Scientist: The target is UPF0102 protein COU75_02445 from Candidatus Peregrinibacteria.

Target sequence: MNHISVGKHGEALAVAYLRGIDYKIYRRNIRLGRDEIDIIAYDTIQRTLVFVEVKTRSRFDADFLPALGLTPRKKRALKRAAWKWMKDHEYDAPWRIDGIFVIGSKVFRHIRQMQ

Starting minibinder: MEVKEKVFLDEKEVEKNGKKYIAYFFMPENPEEFPPDEEVRVRIVIYKEDEEEEEEFSDYYKGSMDVKKKDLNDEILEKFALKSLEEFLKEQ

Here is the predicted structure of the unmutated complex.
């Protein structure tokens, strides 16, 4: 895999994984001012709009588990971006933020409702 | 709330009627943890390779097959992808 596509490949794996568990993909790589959203999807089972952050590592290390959460700053930025997107699209139903953590070629964790 | 991992196994391009599709293959657990004679479930997700990122709810297909771990190889994955592509195109 070339260097340019490492992070892009991680997001592609996340999209394929989400589709495999009945999420529908709205958009990818949305830029809202200074904030970014990696994936906007719809969980068809829970009927919930999902804003997904993808974190990719080339290999597992001992400190990876503490990094599975989002910093308070990143969490606030994602919530701000999600709220703006929902307002612009007149969406007023259930929503959440998920994290997908990729190690090499493995979806290592999918954490629903990262709070 | 954690969800059990899925392991990306491989990806393959497949083509039909001059159009290209990409298939992603997954297993529920690490392949190295299966004995050779154990059946494993391989899942596939397949869709158009040049899908626009801004297109909402683009069509895709998902499926699965059970196969002995020792029988997993490129030929079997390619056959699975081609069969899955045929099913995908019937649903359109």

Colleague: All structures and binding effects here are predicted from computer models, not measured.

Scientist: What does K6H+Y47S+E54N do in the first trial?

Colleague: Predicted binding is stronger, so this becomes the reference, the design that subsequent changes build on. The contacts don't explain the gain. The binder's loop residue 6 loosens against target Tyr17, its strand residue 47 loosens against target Arg19, and its Asn54 only grazes target Arg27. Binder Tyr60 also loses a hydrogen bond to the target's Arg19 backbone.

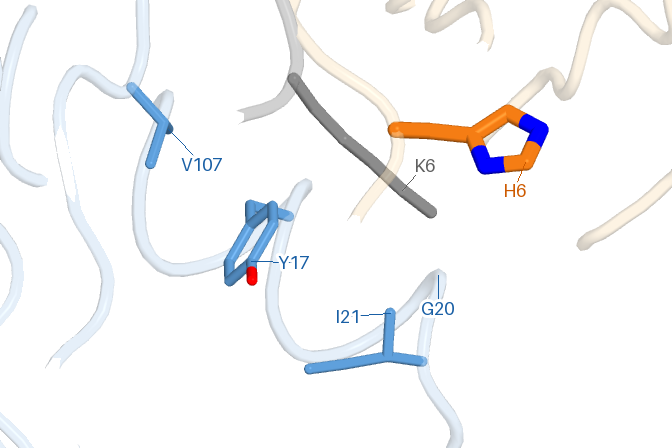
K6H near target Tyr17, Gly20, Ile21 and Val107, with the old side chain gray, the new one orange and target residues blue. Each close-up shows one of several predicted models, with close polar atoms joined by dashes; the text follows the consensus of the predictions, so the two can differ.

Scientist: What about F26L, in the binder's second strand?

Colleague: Predicted binding is essentially unchanged, and the reference stays. Phenylalanine rests on Ala16 and Tyr17 of the target's helix, while the smaller leucine keeps only Tyr17. Elsewhere, binder Arg43 gains a hydrogen bond to the target's Gly20 backbone, and binder Phe57 leaves target Tyr26. A nonpolar side chain without a ring seems adequate here.

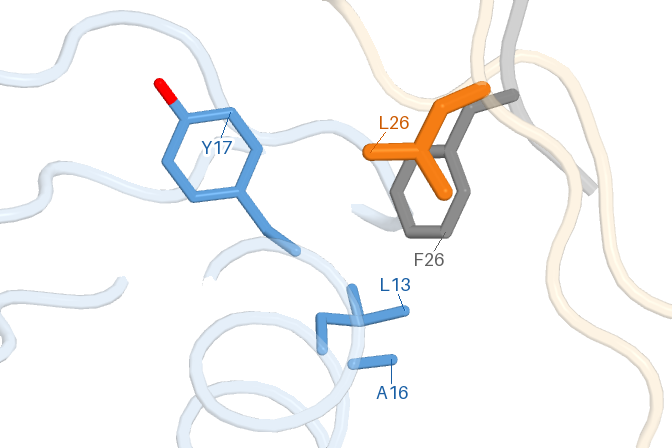
F26L beside target Leu13, Ala16 and Tyr17.

Scientist: And E2W+E49D+E56Q, all in binder loops?

Colleague: That is expected to hurt, so it is dropped. Binder Trp2 lies against target Leu65 and Arg109, but gives up glutamate's salt bridge to that arginine. Binder Gln56 sits closer to target Tyr26 and Arg27, while position 49 still has no lasting contact. Lost charge pairing may outweigh the added packing, though binder Val45 also slips off target Arg19.

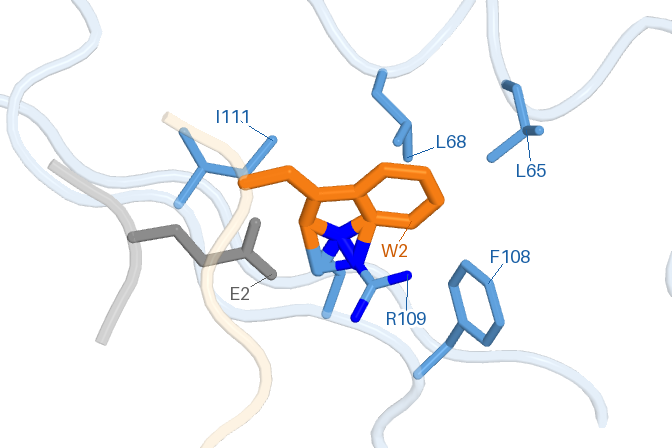
E2W near target Leu65, Phe108 and Arg109, with the old binder overlaid on the new pose.

Scientist: How does N30D+R43I+N73T fare?

Colleague: Predicted binding is improved, and all three changes enter the reference. Binder loop positions 30 and 73 have no stable target contact before or after. In the binder's third strand, Arg43 skims target Gly20 and Ile21, and isoleucine skims only Gly20. Meanwhile binder His6 settles on target Ile21, and binder Lys62 gains a hydrogen bond to the target's Gly20 backbone. The benefit may be indirect, and no single change can be credited.

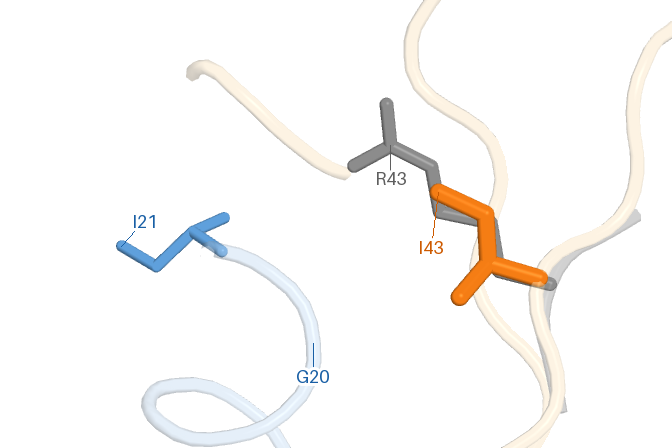
R43I beside target Gly20 and Ile21.

Scientist: What happens with Y24A+E53D+E55I?

Colleague: Predicted binding is weaker, and the reference holds. In the binder's loop, Asp53 keeps glutamate's links to target Lys8 and Asn29 and adds a salt bridge to target Arg28, while Ile55 gains packing on target Val15 and Ile25. But shrinking the binder's strand residue Tyr24 to alanine removes its cover of target Leu13 and most of its contact with Ala16. That lost nonpolar packing is a plausible cause.

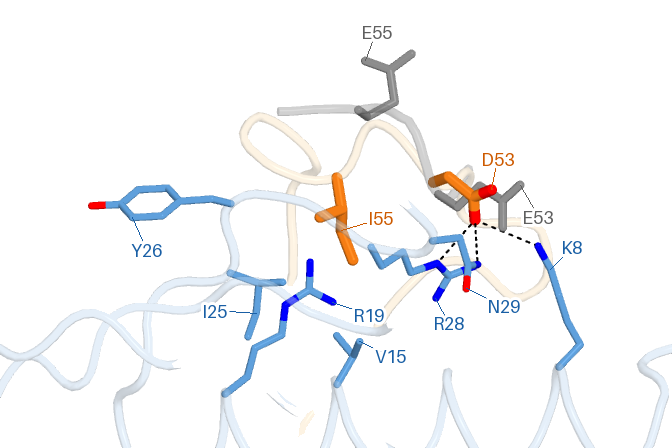
E53D and E55I among target Lys8, Val15, Ile25, Arg28 and Asn29.

Scientist: Next is Y24I+F26Q+V45D, all in binder strands.

Colleague: The combination is computed to be highly unfavorable and is discarded, with no reliable bound arrangement emerging. In the reference, binder Tyr24, Phe26 and Val45 together cover target Leu13, Ala16, Tyr17 and Arg19. Glutamine and aspartate probably suit this largely nonpolar surface poorly, since burying them costs their interactions with water.

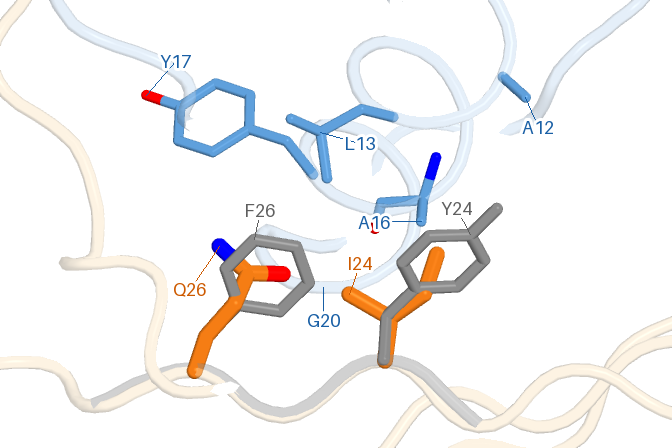
Y24I and F26Q near target Leu13, Ala16 and Tyr17, with the variant overlaid on the earlier pose.

Scientist: What about S58L alone?

Colleague: It is predicted to be harmful, so serine stays. Either residue at this binder loop position only brushes target Arg19, and the contacts offer no explanation. Perhaps a small polar side chain suits the loop's shape better.

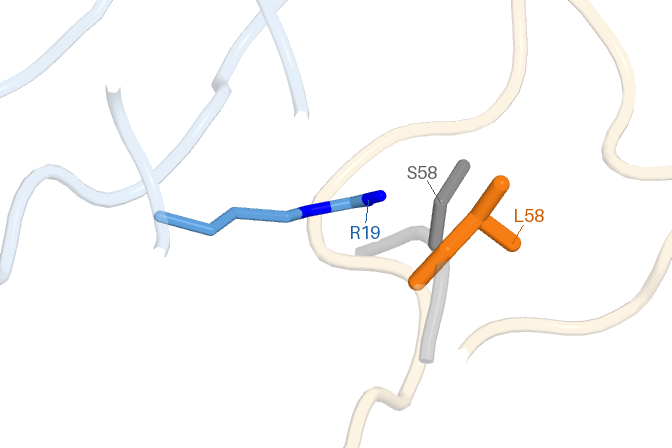
S58L beside target Arg19.

Scientist: Where does K4S+E5D+E51R land?

Colleague: Predicted binding is much weaker, and none of it is kept. The binder shifts on the target. Its Ser4 gains hydrogen bonds to target Tyr17 and the His110 backbone, but its Asp5 and His6 leave Tyr17. Binder Glu51 had a salt bridge to target Arg19, which Arg51 cannot make. Reversing that charge beside an arginine is a likely contributor, although this trial doesn't isolate it.

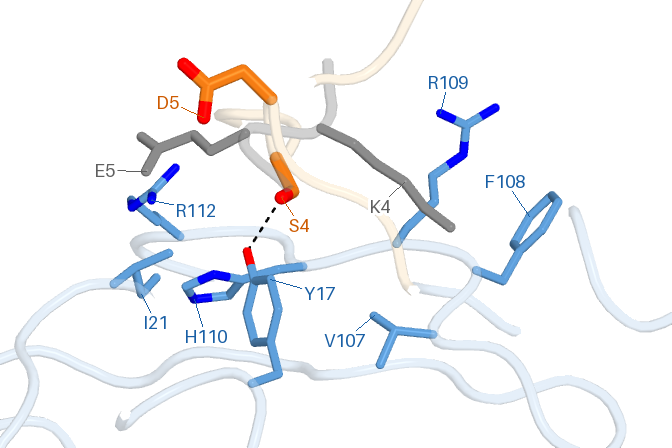
K4S and E5D near target Tyr17, Ile21 and His110.

Scientist: And K62A, in the binder's fourth strand?

Colleague: This is expected to hurt severely, and no dependable pose is found, so lysine remains. Binder Lys62 lies over target Gly20, hydrogen-bonds to its backbone and forms a salt bridge with target Asp22. Alanine has neither the reach nor the charge. As this is the only change, it suggests that lysine anchors the binder at the end of the target's helix.

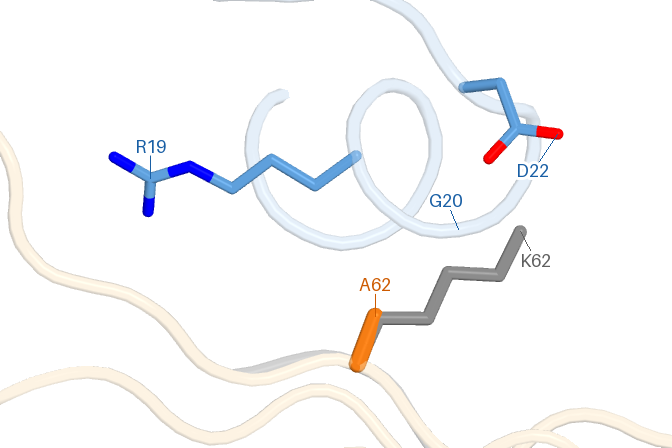
K62A near target Arg19, Gly20 and Asp22, with the variant overlaid on the earlier pose.

Scientist: How about E49D+E56I+K62E?

Colleague: Predicted binding is sharply reduced, with no trustworthy pose, and the variant is set aside. Binder Glu49 hardly reaches target Asn2, but binder Glu56 pairs with target Arg27, and binder Lys62 with target Asp22. The changes remove both charge pairs and would put an acid next to Asp22, where repulsion is likely.

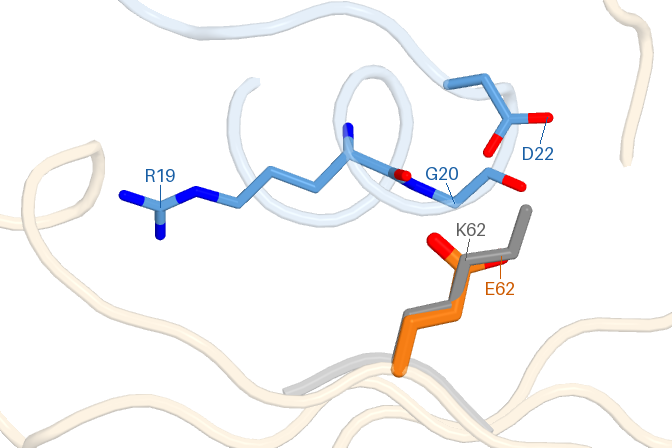
K62E near target Arg19, Gly20 and Asp22, with the variant overlaid on the earlier pose.

Scientist: What does K4L do, in the binder's N-terminal loop?

Colleague: It is predicted to be harmless but no real gain, so it isn't adopted. Binder Lys4 has no persistent contact, and leucine only lightly touches target Tyr17, Val107, Phe108 and His110. Binder Met1 and Val3 gain backbone hydrogen bonds to target Arg112 and His110, yet those bring no clear predicted benefit.

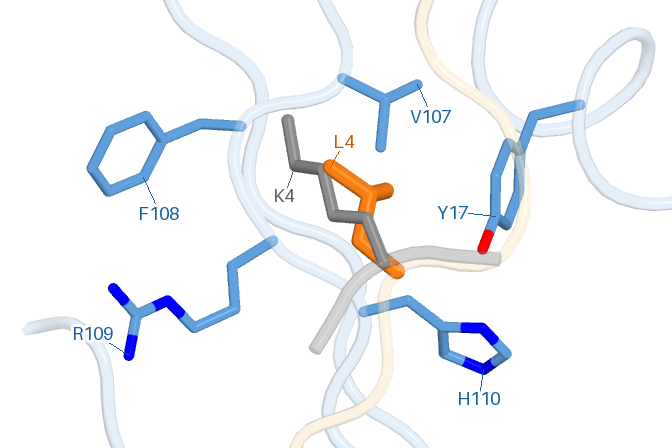
K4L near target Tyr17, Val107, Phe108 and His110.

Scientist: And K4G at the same position?

Colleague: Glycine is computed to be unfavorable, and Lys4 stays. Neither residue holds a contact with the target, so the contacts don't account for it. Since leucine is tolerated, losing the charge is an unlikely cause. Glycine may make the binder's tail too flexible.

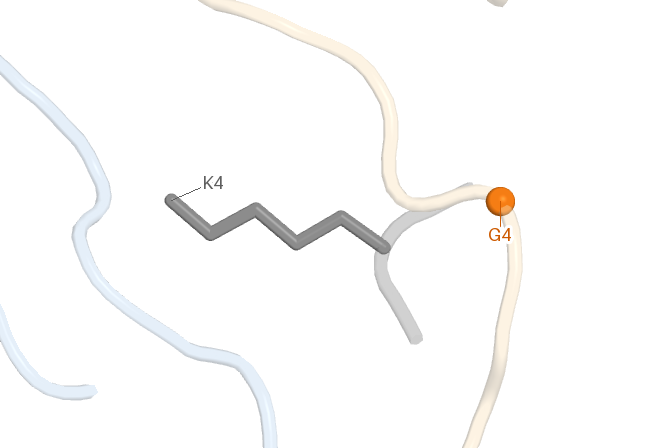
K4G, with the old binder overlaid on the new pose and no target residue close enough to draw.

Scientist: What comes of V45Y+S47G+K62R?

Colleague: Predicted binding is far weaker, the placement becomes uncertain, and the reference stands. Binder Val45 fits against target Ala16 and Arg19, where tyrosine may be too bulky. Binder Ser47 only skims that arginine, but glycine could loosen the strand. Binder Arg62 keeps the positive charge, though it may not reproduce lysine's fit with target Gly20 and Asp22. These effects can't be separated.

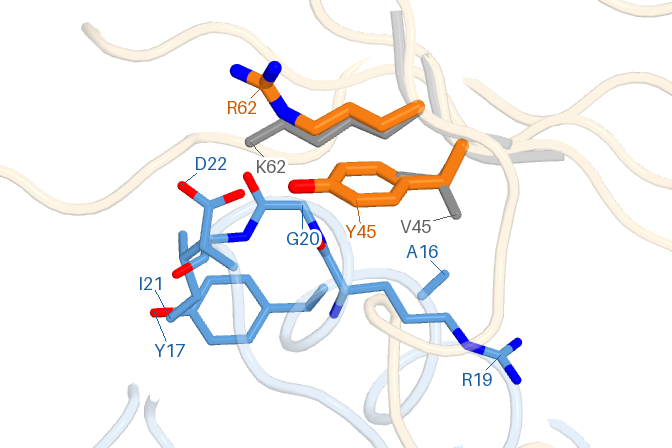
V45Y and K62R near target Ala16, Arg19, Gly20 and Asp22, with the variant overlaid on the earlier pose.

Scientist: Then F26E+E49Q+E53P?

Colleague: That is predicted to be very harmful, leaving no convincing pose, and it is rejected. Glutamate would bring a charge to where binder Phe26 covers target Leu13, Ala16 and Tyr17. Proline cannot supply binder Glu53's salt bridge to target Lys8 or its side-chain hydrogen bonding to Asn29. Either could matter, whereas binder Glu49 has little contact to lose.

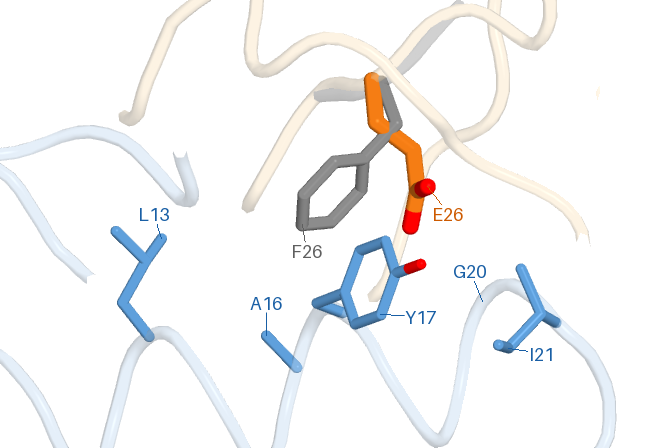
F26E near target Leu13, Ala16 and Tyr17, with the variant overlaid on the earlier pose.

Scientist: What is the outcome for E2H+Y24H+K62E?

Colleague: Predicted binding is greatly reduced, without a credible pose, so we keep the reference. Binder Glu2 has no regular contact in that design. Histidine is smaller and more polar than binder Tyr24, which rests on target Leu13 and Ala16. Binder Glu62 would again face target Asp22 with a like charge, and the K62A trial suggests that losing lysine could be enough.

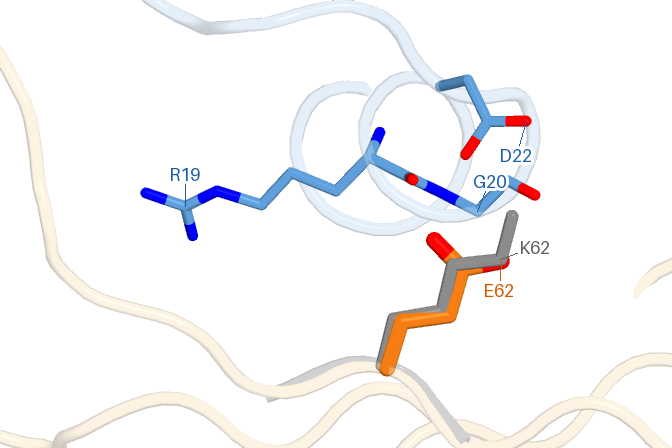
K62E beside target Gly20 and Asp22, with the variant overlaid on the earlier pose.

Scientist: How does E52D compare?

Colleague: It is expected to help and joins the reference. Neither acid at this binder loop position makes lasting contact with the target, but its neighbors gain some. Binder Glu53 now leans on target Arg28, and binder Glu56 both contacts and hydrogen-bonds to target Tyr26. The shorter side chain may favor a loop shape that fits this target strand.

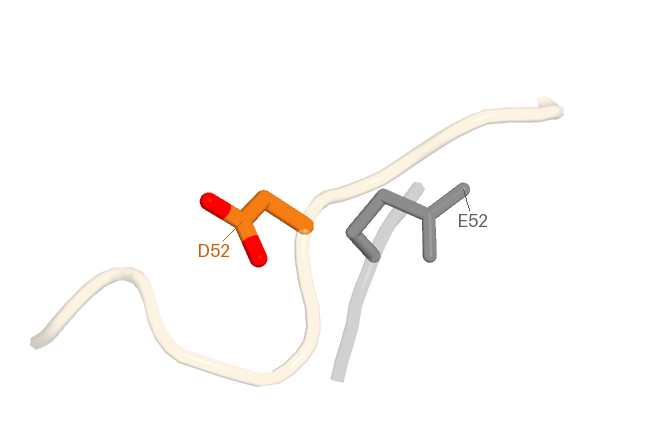
E52D, with no target residue close enough to draw.

Scientist: And E5P, in the binder's N-terminal loop?

Colleague: Proline is computed to be favorable and is carried forward. Binder Glu5 touches target Tyr17 and hydrogen-bonds to the target's His110 backbone. Proline gives up that bond but nestles against both Tyr17 and Val107, while binder Val3 gains a backbone bond to His110. Its rigid, nonpolar ring may steady the tail, apparently outweighing contacts lost by binder Phe8 with target Lys106 and binder Tyr60 with target Lys24.

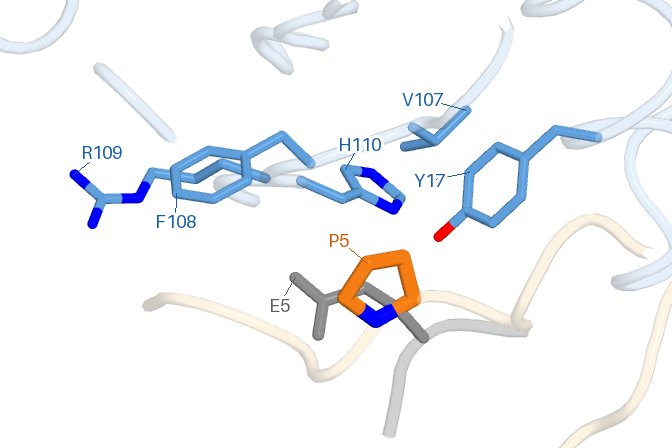
E5P near target Tyr17, Val107 and His110.

Scientist: What about F57W?

Colleague: Predicted binding is about the same, so phenylalanine is retained. Both binder loop residues lie along target Lys24, Ile25 and Tyr26, making backbone hydrogen bonds with Ile25 and Tyr26. Tryptophan also reaches target Tyr42, but the smaller ring seems to provide enough cover already.

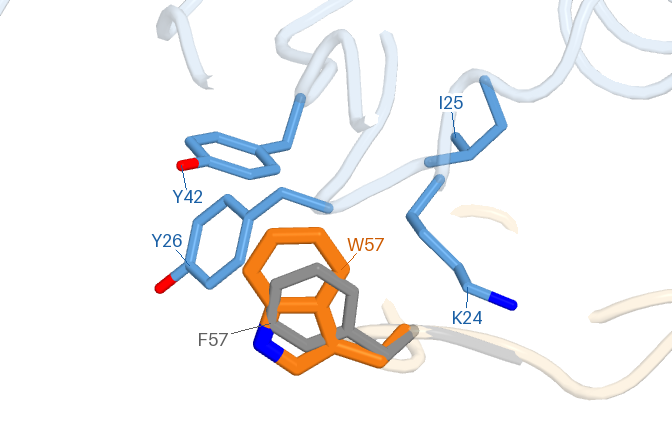
F57W beside target Lys24, Ile25, Tyr26 and Tyr42.

Scientist: How does N54K+E56D+Y60M do?

Colleague: It is expected to hurt badly and isn't kept, as no well-defined pose emerges. Binder Lys54 would bring a positive charge near target Arg27, which asparagine just brushes. Aspartate may be too short to keep binder Glu56's hydrogen bond to target Tyr26, and methionine removes the ring that binder Tyr60 lays on target Arg19. Any of these could contribute.

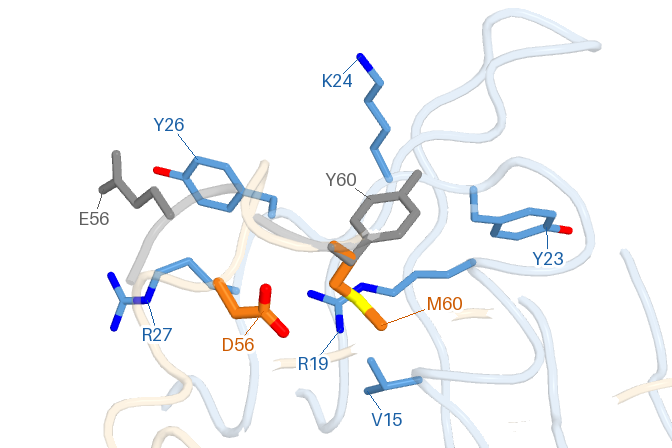
E56D and Y60M near target Arg19, Tyr26 and Arg27, with the variant overlaid on the earlier pose.

Scientist: Which design is best overall?

Colleague: The one carrying E5P+K6H+N30D+R43I+Y47S+E52D+E54N+N73T. Its predicted binding is much stronger than the starting design's, and its interface is modelled with confidence.

Final sequence: MEVKPHVFLDEKEVEKNGKKYIAYFFMPEDPEEFPPDEEVRVIIVISKEDEDENEEFSDYYKGSMDVKKKDLTDEILEKFALKSLEEFLKEQ

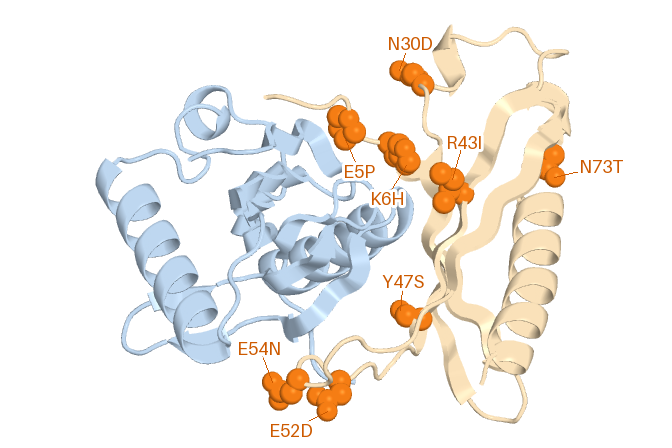
The final complex, with the target pale blue, the binder pale orange and side chains that differ from the start as orange spheres.

Scientist: So what does this target want from a binder?

Colleague: The predictions favor nonpolar cover for the target's helix around Leu13, Ala16 and Tyr17, supplied by binder Phe8, Tyr24, Phe26 and Val45, with leucine tolerated at 26. They also favor binder Lys62 against target Gly20 and Asp22, the clearest requirement from a single change.

Along the target's strand from Lys24 to Arg28, the favored design has an aromatic residue at binder position 57, with backbone pairing, and Glu56 beside it. Binder Glu2, Glu51 and Glu53 pair with target Arg109, Arg19 and Lys8 respectively, while binder Ser58 and Tyr60 also meet Arg19. Binder Pro5 helps seat the tail by target Tyr17 and Val107, and Asp52 seems to support its loop indirectly.

The predictions argue against alanine at binder position 62, glycine at 4 and leucine at 58. Less certainly, because those changes come in groups, they disfavor any other replacement tried for Lys62, small or polar residues over the helix, and removing or reversing the acids that face the target's positive charges. Extra contacts alone don't reliably improve predicted binding.